The target is a putative gamma-glutamylcyclotransferase from Alteromonadaceae.

Target sequence: MRFTGKQPFFCYGTLLLARYQRLLFAQRLPVTPATLYGWRMRLGYDGYRYISPAPHHRVTGGVIWLTPQQQQAADRWEDVPYYRRESLRVKARSRILNVQAYTRRFAKGRSCPPQLYSTHSAGRLTLRPFR

Starting nanobody, numbered sequentially along the chain: QVQLVESGGGLVQAGGSLTLSCVASGRTEFIPIVGWFRQAPGKEREFVAAINLINGFTNYADSVKGRFTISRDDAKNTVYLQMNSLKPEETAVYYCAASQRKYRSRDKDKYDYWGQGTQVTVSS

The two are predicted to dock like this:
């Protein structure tokens, strides 16, 4: 049974972090671990991670459920349409979920380091120091 | 809301240096991006530099790369613009601006809060 108006969002960056959930949604949200197959995470030249299609790759992240107001906050935070919001399928435990996700299919960037959060509790990223 | 107060403007000779400050006050909040813009008389307000307070990433207009440095002091809620090797054409009112979006932007329309500006005059 889903609540009226809530939609599942597959997240792989700032929207998974408790700090930003509290700032954007006024509360922490439960995160369900999930995997997106056929997509690859890269590090954009803007210092943020994005995902784009990539056969034989996968993205590990999590699903959160957002009310309509929270969806609007997320869209504003992601500066839609700088990131495109689109429907994707993810595997969460043994289930396939239809989710919304923020993507940049044609963005330029470089390889993403193995860890999303390399050095700081705030999830800070830099272009240089992933060693 | 958020108030931004610029300071550090003034008169400087060409080739000289100046440091601008932008102090943020109000809600301690969703301000991921602080930028500097400038407006010379009769011209459009143009992008100078921006810093992303979440990831530390900086961005500069091509005309100022290598001469200007944007930095921050989180304890003082202050962002700085160090301007070196100043040119007379950089005479303008300099504005601090803040965006509630996580992505840096050169687009002035993406900034939600603006300071009143500080005059920088570069003499020949």
């Amino acid at each position: 049974m889903r609540f009226t108006g809530k939609q599942p969002f597959f997240c792989y960056g700032t929207l998974l972090l408790a700090r930003y959930q509290r700032l954007l949604f006024a509360q922490r949200l439960p995160v369900t671990p999930a995997t997106l197959y056929g997509w690859r995470m890269r590090l954009g030249y803007d210092g943020y991670r994005y995902i784009s299609p990539a056969p034989h790759h996968r993205v590990t992240g999590g699903v959160i459920w957002l009310t309509p107001q929270q969806q609007q906050a997320a869209d504003r935070w992601e500066d839609v349409p700088y990131y495109r919001r689109e429907s994707l399928r993810v595997k969460a435990r043994s289930r396939i979920l239809n989710v919304q996700a923020y993507t940049r299919r044609f963005a330029k960037g470089r390889s993403c380091p193995p860890q999303l959060y390399s050095t700081h509790s705030a999830g800070r990223l830099t272009l240089r120091p992933f060693r | 809301q958020v108030q931004l107060v610029e300071s550090g403007g003034g008169l400087v000779q060409a080739g000289g240096s100046l440091t601008l400050s932008c102090v943020a006050s109000g809600r301690t909040e969703f301000i991921p991006i602080v930028g500097w813009f400038r407006q010379a008389p009769g011209k459009e307000r143009e992008f100078v530099a921006a810093i992303n307070l979440i990831n530390g990433f900086t961005n500069y207009a091509d005309s100022v790369k290598g001469r200007f440095t944007i930095s921050r002091d989180d304890a003082k809620n202050t962002v700085y613009l160090q301007m070196n090797s100043l040119k007379p054409e950089e005479t303008a009112v300099y504005y601090c601006a803040a965006s509630q979006r996580k992505y840096r932007s050169r687009d002035k329309d993406k900034y939600d809060y603006w300071g009143q500006g500080t005059q920088v005059t570069v003499s020949s």

All structures and binding outcomes here were predicted by computation, not measured.

The first round changed the binder's P to A at position 32 in CDR1 and N to S at position 52 in CDR2. P32 had rested on target W77, while N52 had packed against and hydrogen-bonded to target Y48. The pair gave a better predicted binder, which became the working design. The pose shifted, with A32 only grazing W77, S52 keeping the hydrogen bond, and binder I54 and N55 gaining contact with Y48. Smaller side chains may have let CDR2 settle closer, though neither change was tested alone.

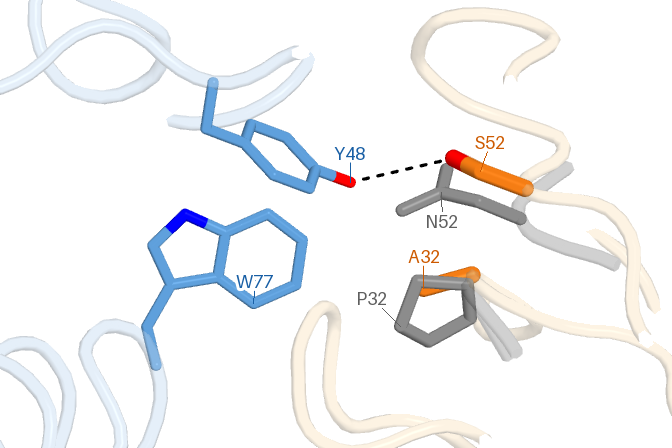
P to A at position 32 and N to S at position 52, with old side chains gray, new ones orange, and target Y48 and W77 blue. Only one of the repeated predictions is pictured each time, with dashes for its possible hydrogen bonds; the text counts only contacts that most of the models share.

Round two changed Y to R at position 103 in CDR3. The tyrosine had touched target Y48, E78, D79, Y82 and Y83, hydrogen-bonding to E78 and Y83. This was a better predicted binder and was carried forward. In a shifted pose, R103 formed a salt bridge with D79 and lay against Y82. Pairing with that acidic loop perhaps outweighed the lost contacts, including those from binder K102 to target T14 and binder R104 to target D79.

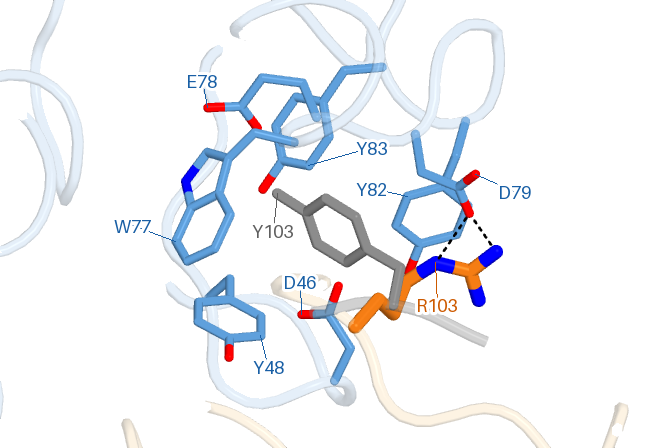
Y to R at position 103, with target Y48, E78, D79, Y82 and Y83.

Round three combined F to W at position 57, K to P at position 102 and R to L at position 103. F57 in CDR2 had covered target D46 and G47, K102 had engaged target Y48, W77 and E78, and R103 had held target D79 and Y82. The result was a poorer predicted binder. The pose moved, W57 kept only D46, and the salt bridges to E78 and D79 disappeared, as did the backbone hydrogen bond to Y48. Losing both positive charges was a plausible cause, but the combination obscured each change's share.

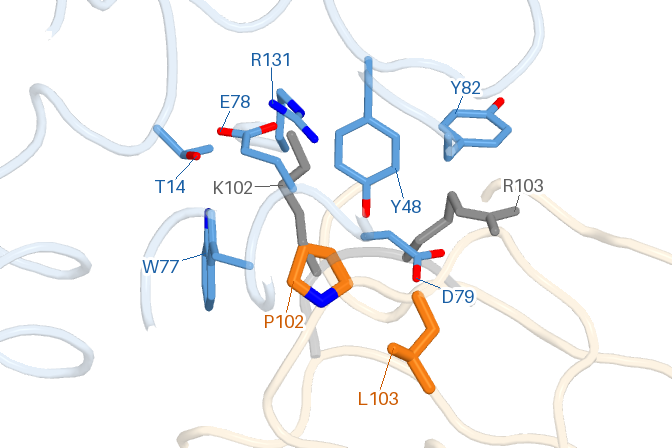
K to P at position 102 and R to L at position 103, with target Y48, W77, E78 and D79.

In round four, R to N at position 103 replaced the side chain that met target D79 and Y82. It made a poorer predicted binder than the working design. The short, neutral asparagine scarcely reached D79. Binder R101 and K110 formed salt bridges to that aspartate instead, apparently without making up the loss.

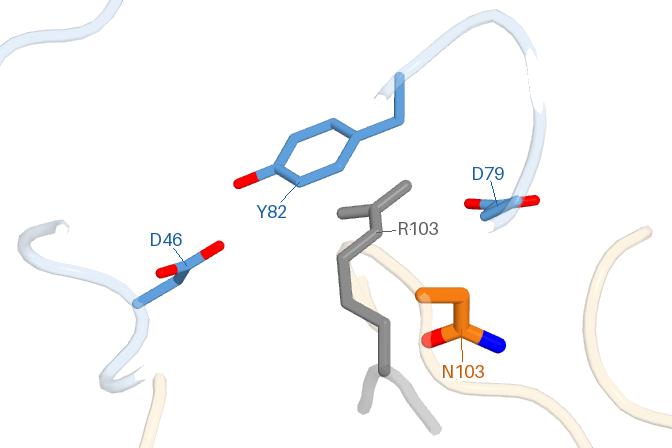
R to N at position 103, near target D46, D79 and Y82.

Round five tried R to L at position 103 alone, again replacing the partner of target D79 and Y82. The leucine variant was a poorer predicted binder. L103 only brushed target Y48 and D79, although binder R104 picked up Y82 and binder K110 paired with D79. A purely hydrophobic side chain seemed ill suited to this acidic spot.

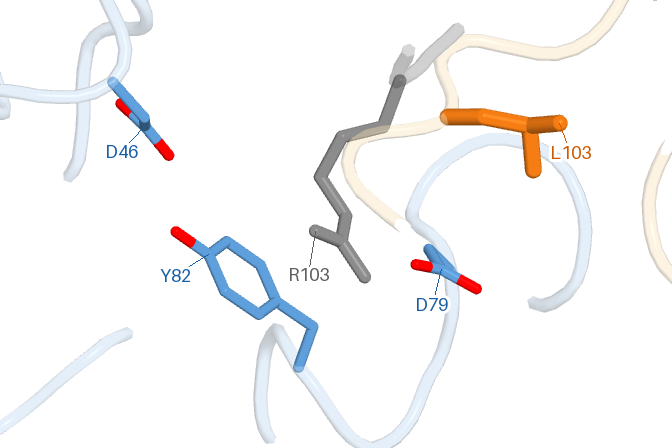
R to L at position 103, near target D46, D79 and Y82.

Round six changed K to M at position 102. The lysine had lain against target Y48 and W77, bonded to Y48 through its backbone, and formed a salt bridge with target E78. A far poorer predicted binder resulted, and it could not be placed reliably on the target. Methionine has a similar shape but no charge, which suggested that the E78 pairing mattered.

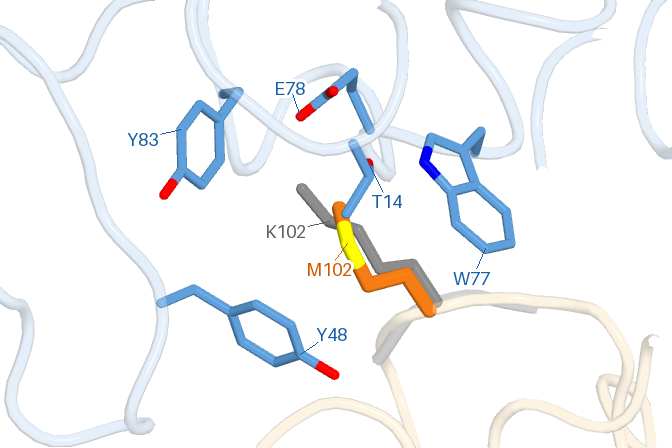
K to M at position 102, with target Y48, W77 and E78.

Next came N to F at position 55 in CDR2, where asparagine had hydrogen-bonded to the backbone of target D46 and G47 and touched G47 and Y48. This design was a far poorer predicted binder. F55 met target Y48 and R131 but could not form those bonds, while binder I54 lost Y48 and binder F57 lost D46. The ring probably disturbed the fit of its neighbours as well as removing a polar anchor.

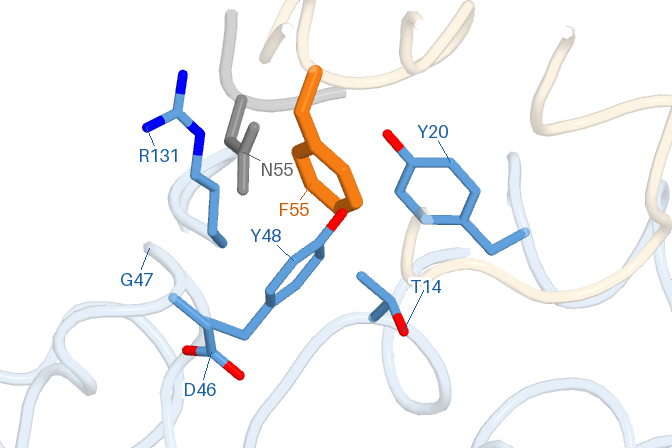
N to F at position 55, with target D46, G47, Y48 and R131.

Round eight changed I to F at position 54, which sat among the rings of target Y20, Y48 and W77. The outcome was a far poorer predicted binder. F54 kept Y20 and W77 but traded Y48 for target R19, and binder K102 added contacts with target W77, E78 and Y83. Phenylalanine may have been too bulky for this aromatic patch.

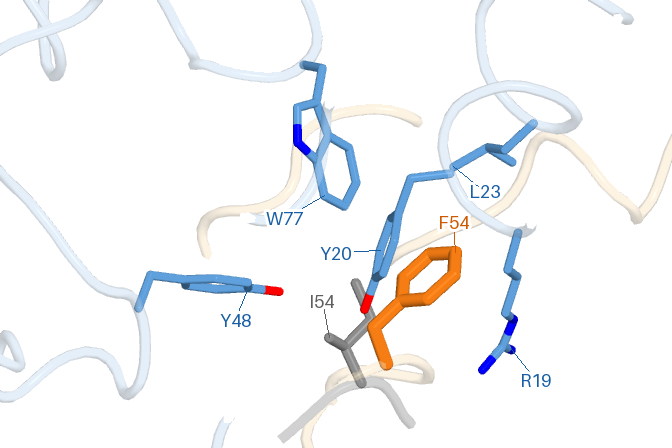
I to F at position 54, with target R19, Y20, Y48 and W77.

Round nine tested I to L at position 54, where isoleucine touched target Y20, Y48 and W77. Leucine made a poorer predicted binder. It met the same residues, so the contacts did not explain the difference; branching nearer the backbone may simply have fitted better.

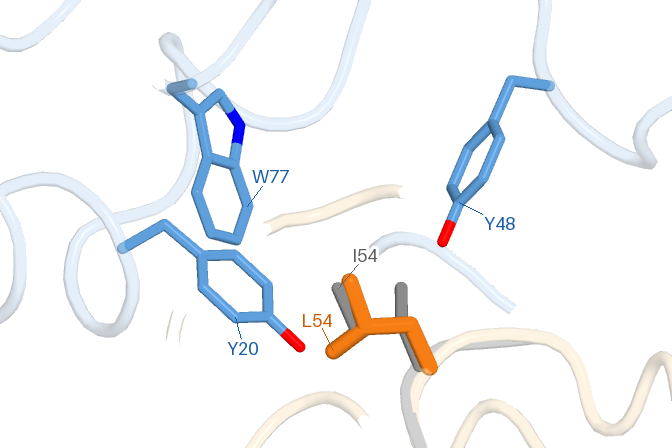
I to L at position 54, among target Y20, Y48 and W77.

Round ten brought together I to V at position 54, F to Y at position 57 and R to K at position 103. On the target, the old residues had contacted the aromatic patch, D46 and G47, and D79 and Y82, respectively. Together the changes yielded a poorer predicted binder. V54 and Y57 kept those partners, whereas K103 retained only Y82 and left D79 to binder R101 and K110. Lysine may have lacked arginine's reach, though it was not tested separately.

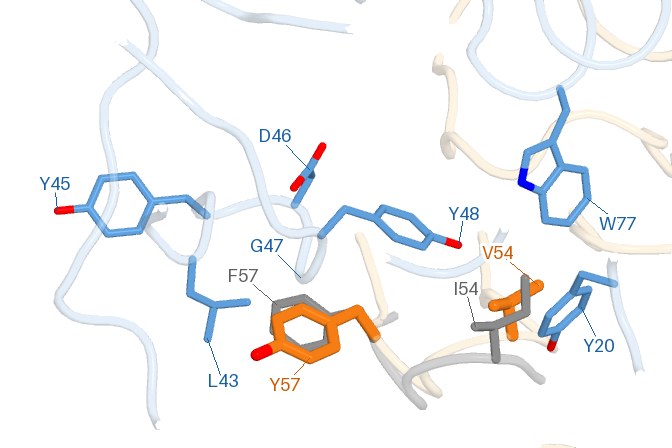
I to V at position 54 and F to Y at position 57, with target Y20, D46, G47, Y48 and W77.

Round eleven paired N to Y at position 55 with F to L at position 57. N55 had bonded to the backbone of target D46 and G47, and F57 had rested on both residues. The variant was about as good a predicted binder as the working design, which was retained. The pose shifted, placing Y55 on target Y48 and L57 on G47 and Y48, while binder R101 gained a salt bridge to target D79. The backbone bonds were thus dispensable here, perhaps because the smaller leucine left room for a ring at position 55.

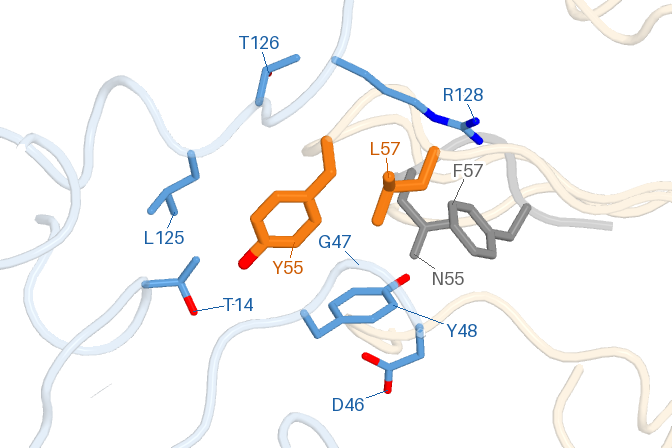
N to Y at position 55 and F to L at position 57, with target D46, G47 and Y48.

Round twelve changed R to V at position 104 in CDR3, where arginine had only grazed target D46. This was neither a better nor a poorer predicted binder, and the change was not kept. V104 made no lasting target contact, consistent with a peripheral position.

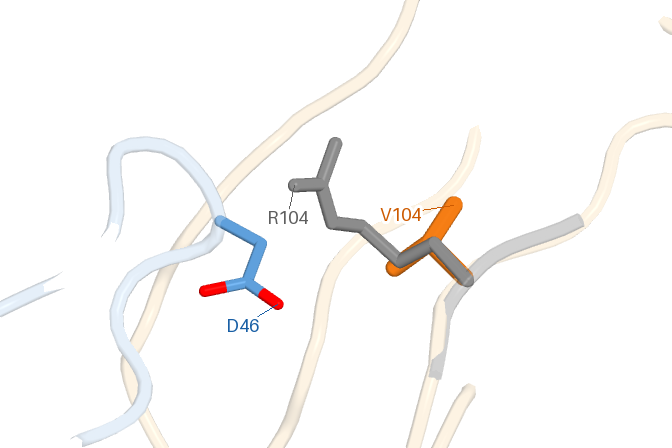
R to V at position 104, beside target D46.

Round thirteen changed I to V at position 33, a CDR1 residue with no stable contact to the target. A better predicted binder emerged and became the working design. V33 also stayed off the target, but binder E29 now touched target L23, and binder R101 leaned on target R76 and D79. The benefit was presumably indirect, through the way the loops sat.

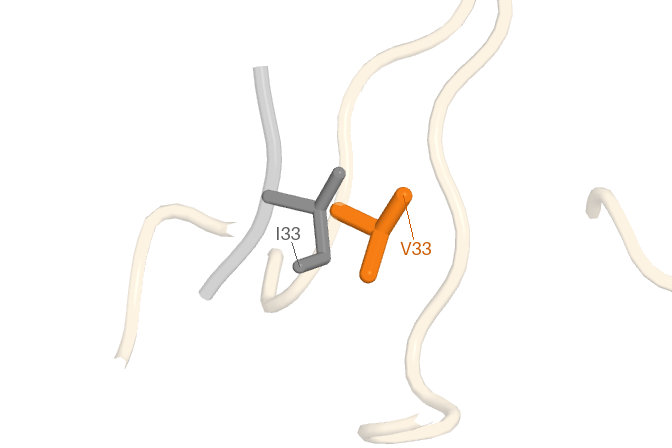
I to V at position 33, with no target residue near enough to draw.

Round fourteen combined S to K at position 52 with N to F at position 55. S52 had lightly touched target Y48, and N55 had hydrogen-bonded to the backbone of target D46 and G47. The pair produced a far poorer predicted binder, with no dependable placement on the target. F55 had already been damaging alone, so any added crowding from lysine remained uncertain.

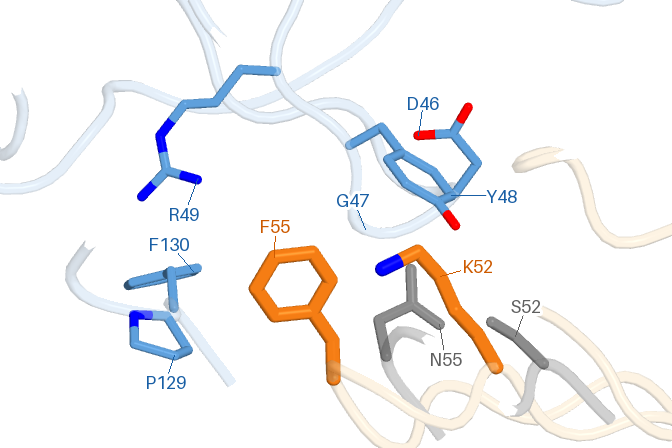
S to K at position 52 and N to F at position 55, with target D46, G47 and Y48.

Round fifteen changed V to I at position 34 in CDR1, I to V at position 54 in CDR2 and D to E at position 109 in CDR3. Of the old residues, only I54 had consistently touched the target, at Y20, Y48 and W77. This was a better predicted binder, and all three changes were kept. V54 held the same partners, while I34 and E109 made no persistent contact. The contacts did not account for the gain, and no single change could be credited.

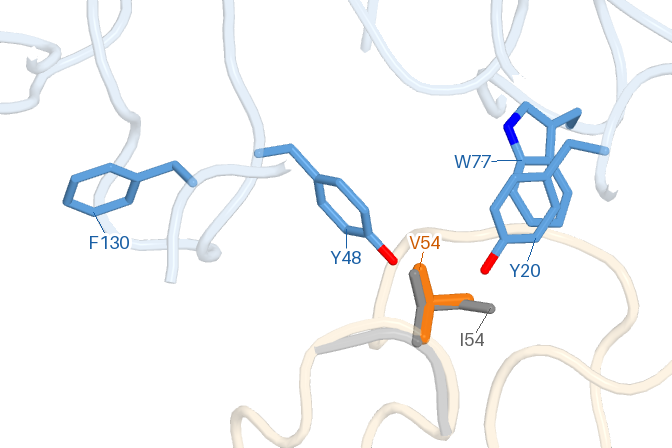
I to V at position 54, with target Y20, Y48, W77 and F130.

That design was the best overall and a far better predicted binder than the start. It carried A32, V33, I34, S52, V54, R103 and E109, and its interface was modelled with confidence.

Final sequence: QVQLVESGGGLVQAGGSLTLSCVASGRTEFIAVIGWFRQAPGKEREFVAAISLVNGFTNYADSVKGRFTISRDDAKNTVYLQMNSLKPEETAVYYCAASQRKRRSRDKEKYDYWGQGTQVTVSS

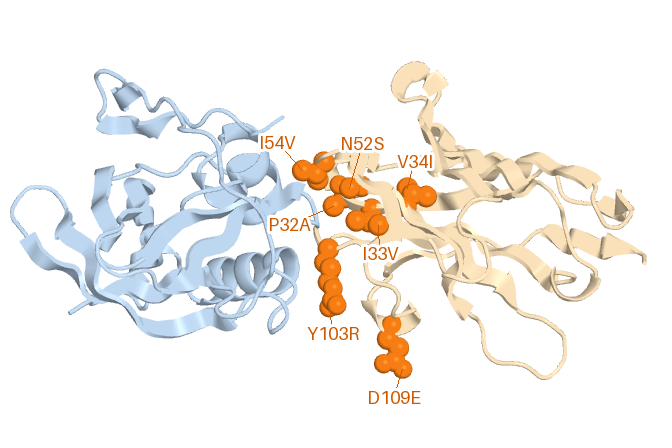
The final complex, with the target pale blue, the binder pale orange, and side chains that differ from the start as orange spheres.

For this target, the predictions favored positive CDR3 side chains facing the acidic pair: lysine at position 102 for target E78, and arginine at position 103 for target D79 and Y82. Binder R101 and K110 also paired with D79, and binder D112 with target R76, though none was varied. Against target Y20, Y48 and W77, the predictions favored a compact, beta-branched isoleucine or valine at position 54, with small residues at positions 32 and 52 favored as a pair. Binder N55 and F57 suited target D46 and G47, although tyrosine and leucine together were a comparable alternative. The changes to avoid, by these predictions, were removing the charge at position 102 or 103, placing leucine or phenylalanine at position 54, and putting phenylalanine at position 55 beside binder F57.